Mutating a minibinder against a DUF5615 family PIN-like protein

The target was a DUF5615 family PIN-like protein from Candidatus Gottesmanbacteria bacterium.

Target sequence: MRHRRFKLLLDENMAPRERFPILNSRHDVRHLVHDLNLSGITDDQVYAIARKTRRIIVTFNRKHFAPMSGKSKETGIFAVSPTISNGQIDTKVVALLSHHPPLFFYGKIQMITGSI

Starting binder sequence: SEEEREKLLDKADDNLFYAEMYFALAKDFPKNKKAKEWRKKLKKYYKKFLKYYKKGDPEDDEDYGKKEIEKELNDEELLEIIGKAFEKWRKKNQ

All structures and binding effects described here were predicted by computation, and none was measured.

The first mutant put aspartate in place of the binder's Asn32, a loop residue that only grazed the target's Gln45. It was superior to the starting design by the score and became the incumbent, the design to beat. Asp32 made a hydrogen bond to Gln45. A carboxylate readily accepts such bonds from an amide, and its negative charge may itself have suited this spot.

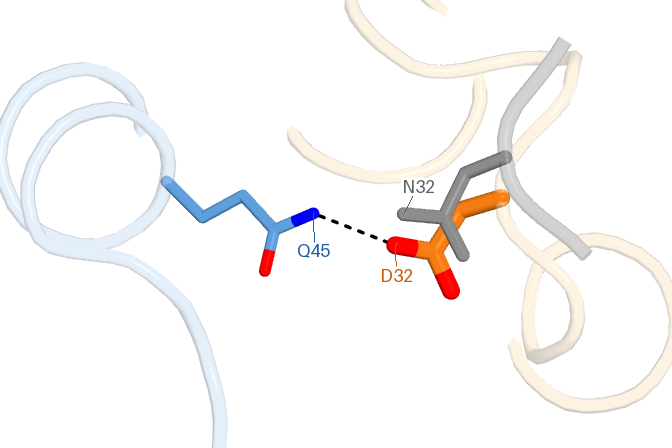
Aspartate in place of Asn32 beside the target's Gln45, with the old side chain gray, the new one orange and target residues blue. These views use one predicted model apiece and draw its polar contacts as dashes; the description keeps to bonds found in a majority of the models.

Next came tyrosine in place of Phe86, which rested against the target's Lys52 from the binder's fourth helix. The score judged this mutant inferior, so phenylalanine stayed. Tyr86 kept no steady contact, and the binder's Arg90 lost its hydrogen bond to the Lys52 backbone. The added hydroxyl may have been awkward to accommodate on a rigid ring.

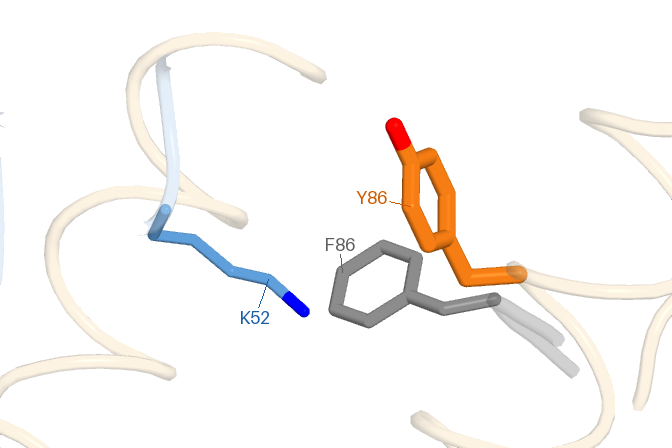
Tyrosine in place of Phe86, with the target's Lys52.

Methionine was tried in place of Phe29, a binder loop residue lying against the target's Asp44, Gln45 and Ala48. This was far inferior by the score and was dropped. The prediction could not settle on a bound arrangement. A flat ring probably covered this stretch of helix in a way that a slim, flexible chain could not.

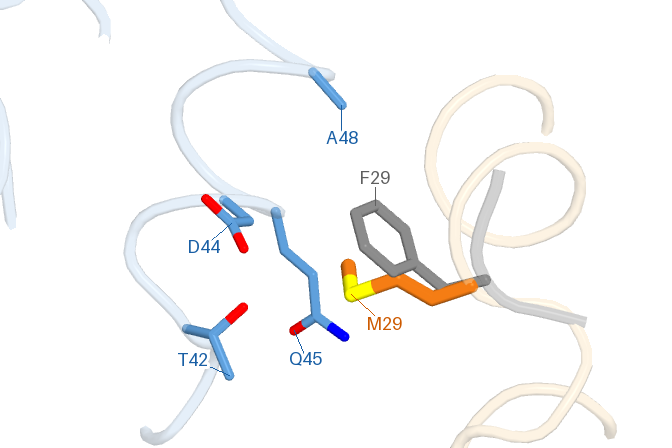
Methionine in place of Phe29, laid onto the earlier design's pose, with the target's Thr42, Asp44, Gln45 and Ala48.

The binder's Arg90 hydrogen-bonded to the backbone of the target's Lys52 and leaned on Arg54, close to the positive charges of both. Asparagine in its place left the score about level, and the incumbent stood. Asn90 had no lasting contact with the target, so the lost interactions and the relief from repulsion may have roughly cancelled.

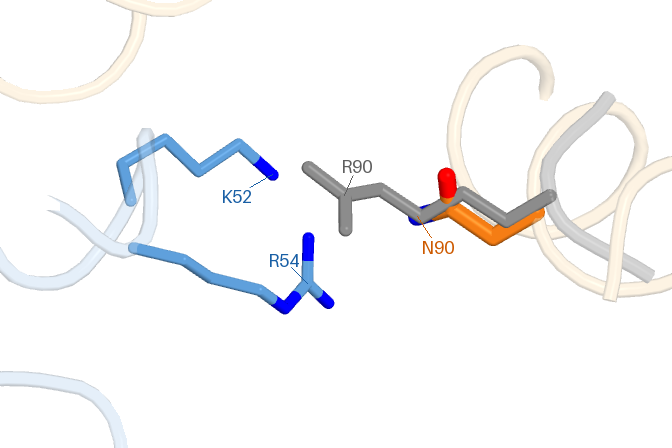
Asparagine in place of Arg90, with the target's Lys52 and Arg54.

Another mutant carried arginine in place of Glu20, which lay against the target's Lys52 from the binder's first helix. By the score it was far inferior, and it was discarded. No reliable pose emerged. The likely trouble was the reversal of charge beside Lys52, in a target segment that also held Arg51, Arg54 and Arg55.

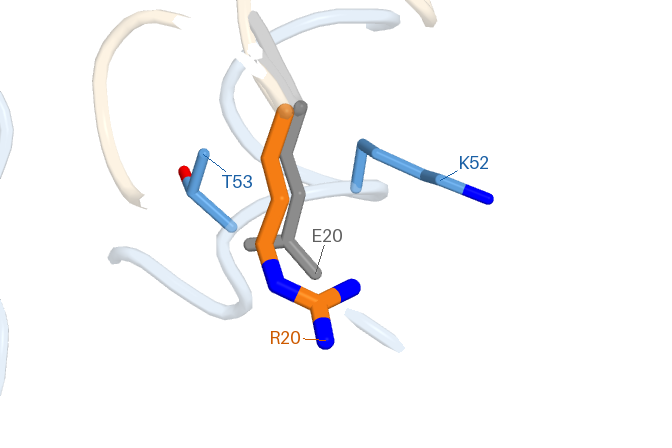
Arginine in place of Glu20, with the target's Lys52 and Thr53.

Tryptophan then went in place of Phe17, a first-helix residue nestled against the target's Leu36, Thr53 and Arg55. The result was far inferior by the score, and the incumbent remained. The binder could no longer be placed with confidence, which suggested that the double ring was too bulky for the site.

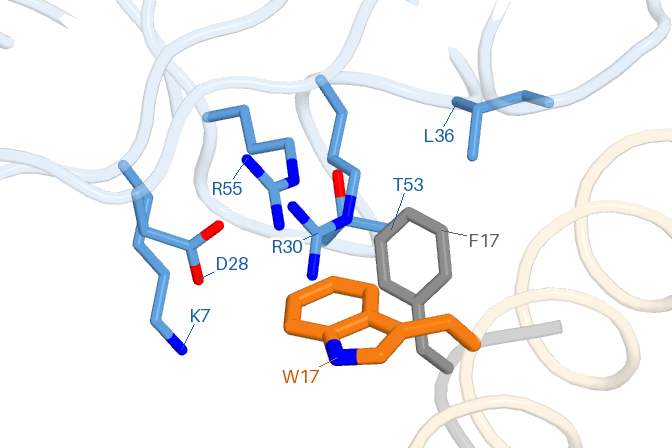
Tryptophan in place of Phe17, with the target's Lys7, Asp28, Arg30, Leu36, Thr53 and Arg55.

Two first-helix mutations came together: phenylalanine in place of Tyr18 and glutamate in place of Asp28. Tyr18 had touched the target's Leu36 and hydrogen-bonded to the backbone of its Asp35, while Asp28 had formed a salt bridge with its Arg51. The pair proved superior by the score, and both were carried forward. Phe18 still met Leu36 without the hydrogen bond, and Glu28 kept the salt bridge. The longer acid may have reached Arg51 more comfortably, but neither mutation could be credited alone.

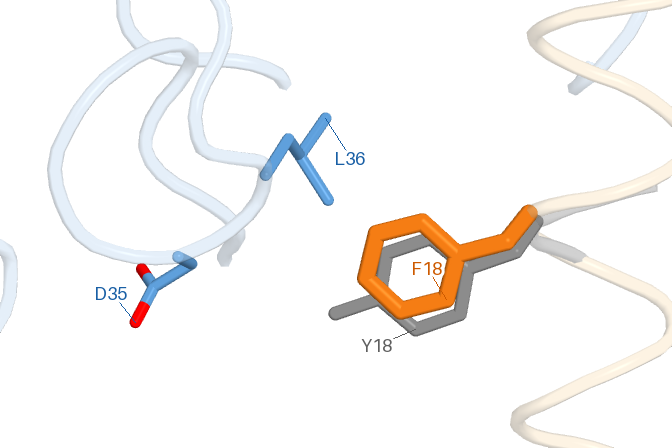
Phenylalanine in place of Tyr18, with the target's Asp35 and Leu36.

The binder's Met21 sat among three hydrophobic target residues, Leu36, Leu38 and Ile49. With tyrosine in its place, the mutant was far inferior by the score and went no further. Its position on the target became uncertain. Methionine can bend to fit between branched side chains, whereas a stiff ring with a polar tip probably could not.

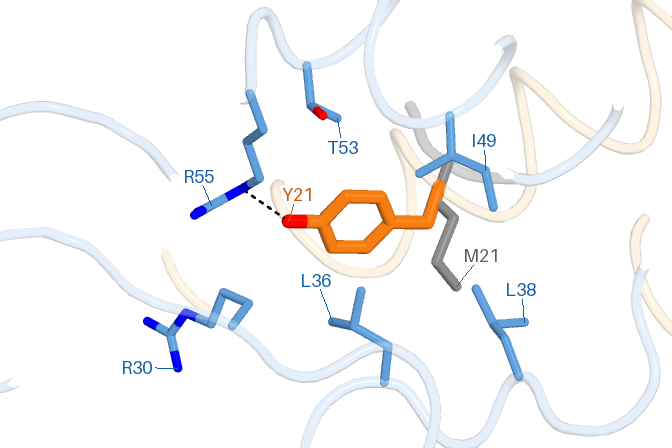
Tyrosine in place of Met21, with the target's Arg30, Leu36, Leu38, Ile49, Thr53 and Arg55.

Position 86 was revisited with methionine in place of the phenylalanine that rested on the target's Lys52. Superior by the score, this mutant took over as the incumbent. Met86 only brushed Lys52, and the binder's Arg90 no longer sat close to that lysine's charge. Reduced repulsion was a doubtful explanation, since the tyrosine mutant had shed it too. The contacts left this gain unexplained.

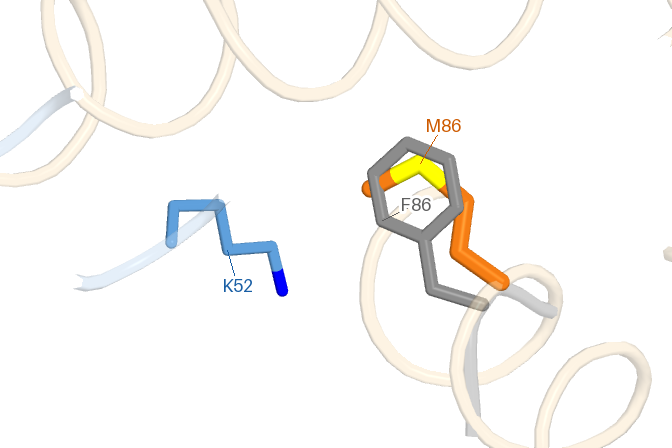
Methionine in place of Phe86, with the target's Lys52.

Serine was then put in place of Asp32, the binder's hydrogen-bonding partner for the target's Gln45. The score rated it far inferior, and aspartate was kept. Ser32 made no steady contact. Shorter and uncharged, it gave up both reach and negative charge, and either loss could have mattered.

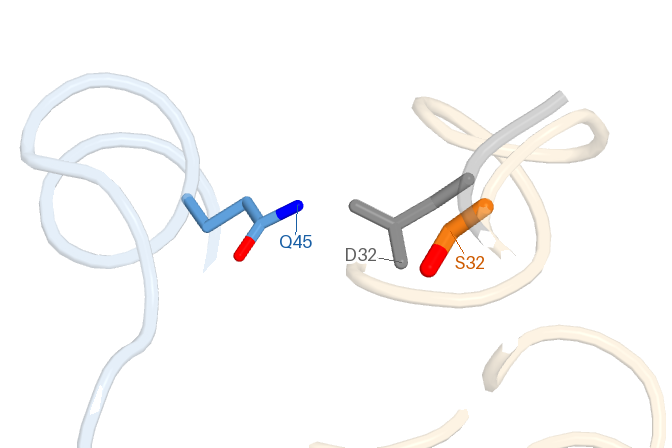
Serine in place of Asp32, with the target's Gln45.

In the binder's second helix, serine went in place of Lys34, which had only a glancing contact with the target's Ser39. The score hardly moved, and the mutation was not adopted. Ser34 lost even that contact, suggesting that this peripheral position contributed little.

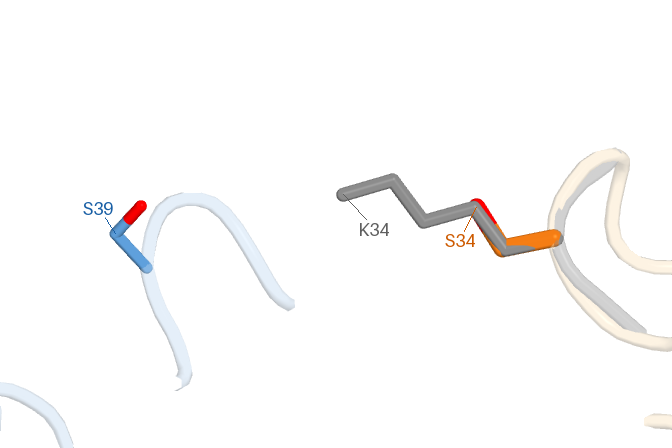
Serine in place of Lys34, with the target's Ser39.

Leucine was tried in place of Phe17, still seated against the target's Leu36, Thr53 and Arg55. This mutant came out superior by the score and became the incumbent. Leu17 kept all three neighbors and added the target's Arg30, while the binder's Arg90 settled against the target's Arg54 despite their like charges. Taken with the tryptophan result, this suggested that a compact hydrophobic side chain fitted the site more snugly than a ring.

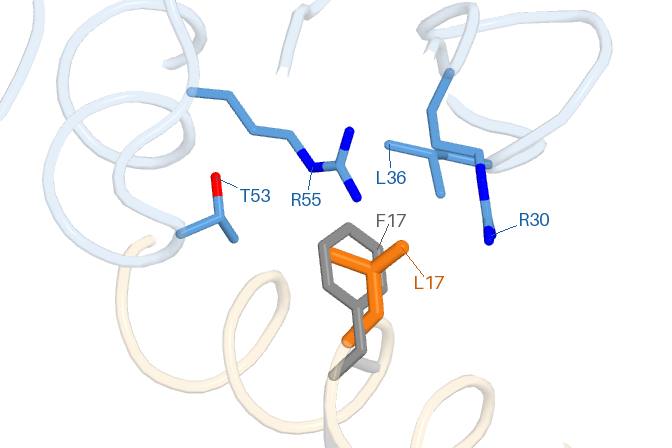
Leucine in place of Phe17, with the target's Arg30, Leu36, Thr53 and Arg55.

Tyrosine followed in place of Leu17, which touched the target's Arg30, Leu36, Thr53 and Arg55. It was far inferior by the score, so leucine stayed. Tyr17 gained a hydrogen bond to Arg55 but lost contact with Arg30. Elsewhere, the binder's Asp14 lost its salt bridge to Arg30, and its Ala24 and Arg90 came away from the target's Ala48 and Arg54, although its Leu25 picked up the target's Leu38. The larger ring seemed to have shifted the binder, at a cost that one hydrogen bond did not repay.

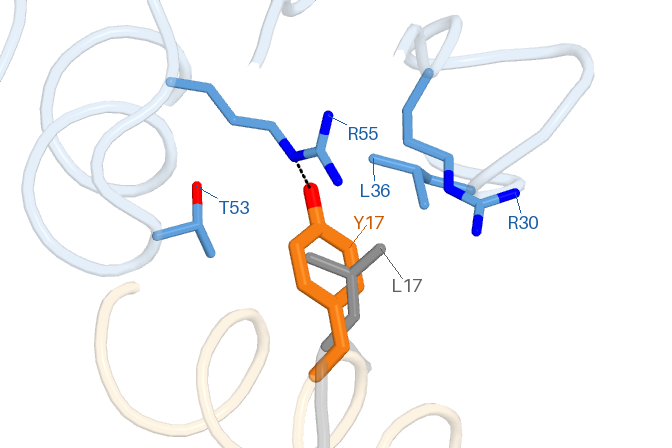
Tyrosine in place of Leu17, with the target's Arg30, Leu36, Thr53 and Arg55.

One mutant combined tyrosine in place of Phe18, which touched the target's Leu36, with leucine in place of Glu87, a fourth-helix residue salt-bridged to the target's Lys52 and Arg54. It was about even with the incumbent by the score, and neither mutation was kept. Tyr18 restored the hydrogen bond to the backbone of the target's Asp35, while Leu87 made no steady contact. Either the two effects offset each other or both were small.

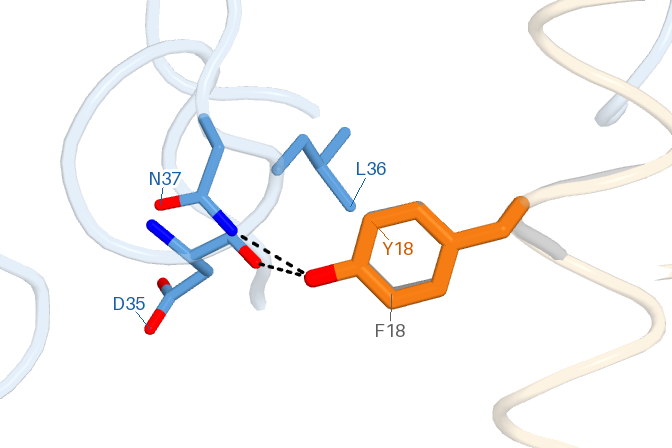
Tyrosine in place of Phe18, with the target's Asp35, Leu36 and Asn37.

Glutamate went in place of the binder's Asp32, with its hydrogen bond to the target's Gln45. The score was essentially unchanged, and aspartate remained. Glu32 barely reached a contact with Gln45, so the hydrogen bond appeared dispensable. Both acids had fared better than asparagine or serine, which pointed to negative charge as the useful feature.

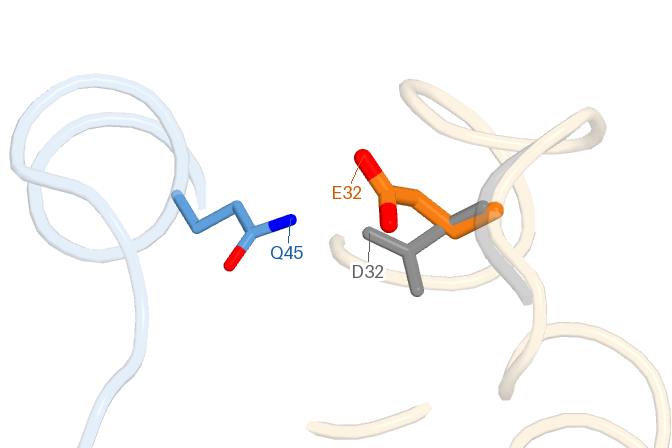
Glutamate in place of Asp32, with the target's Gln45.

Methionine was tried in place of the binder's Glu87, which bridged to the target's Lys52 and Arg54. The score made this roughly a tie, and the incumbent held. Met87 had no steady target contact, and the binder's Arg90 drew away from Arg54. These salt bridges apparently added little on balance, hinting that both changes in the Tyr18 and Leu87 mutant had been small.

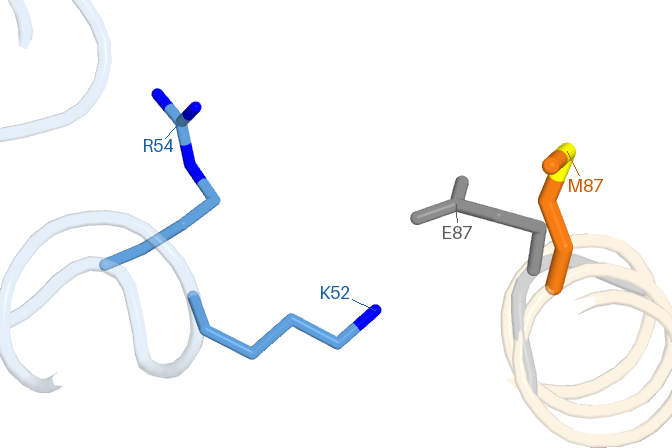
Methionine in place of Glu87, with the target's Lys52 and Arg54.

The best design overall was the one that introduced Leu17, and it also carried Phe18, Glu28, Asp32 and Met86. It was far superior to the starting design by the score, with a confidently predicted interface.

Final binder sequence: SEEEREKLLDKADDNLLFAEMYFALAKEFPKDKKAKEWRKKLKKYYKKFLKYYKKGDPEDDEDYGKKEIEKELNDEELLEIIGKAMEKWRKKNQ

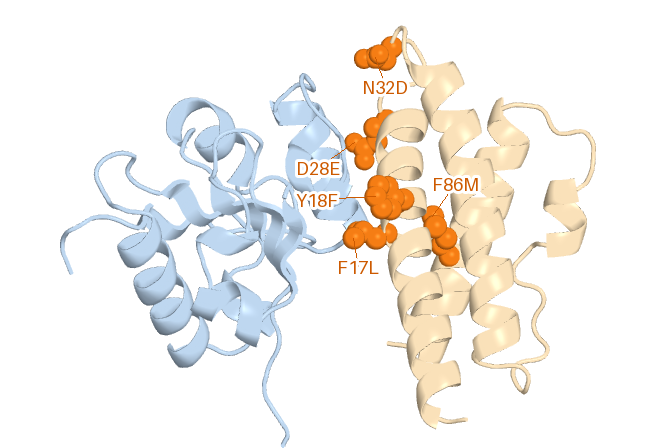
The whole final complex, with the target pale blue, the binder pale orange and the side chains that differ from the start as orange spheres.

For this target, the predictions favored a binder whose first helix and following loop carried the interface. They preferred compact leucine at binder position 17, against the target's Arg30, Leu36, Thr53 and Arg55, and flexible methionine at 21, among the target's Leu36, Leu38 and Ile49. Aromatic rings suited 18, beside the target's Leu36, and 29, over its Asp44 and Gln45. Around these hydrophobic contacts, the favored design placed acids at 20 by the target's Lys52, at 28 by Arg51 and at 32 by Gln45, with another at 14, never varied, by Arg30. Methionine was preferred at 86 for unclear reasons, while 34, 87 and 90 tolerated the changes tried.

The predictions argued against tryptophan or tyrosine at binder position 17, tyrosine at 21 or 86, arginine at 20, methionine at 29 and serine at 32. Overall, they rewarded well-fitting hydrophobic side chains and complementary charge more consistently than added hydrogen bonds.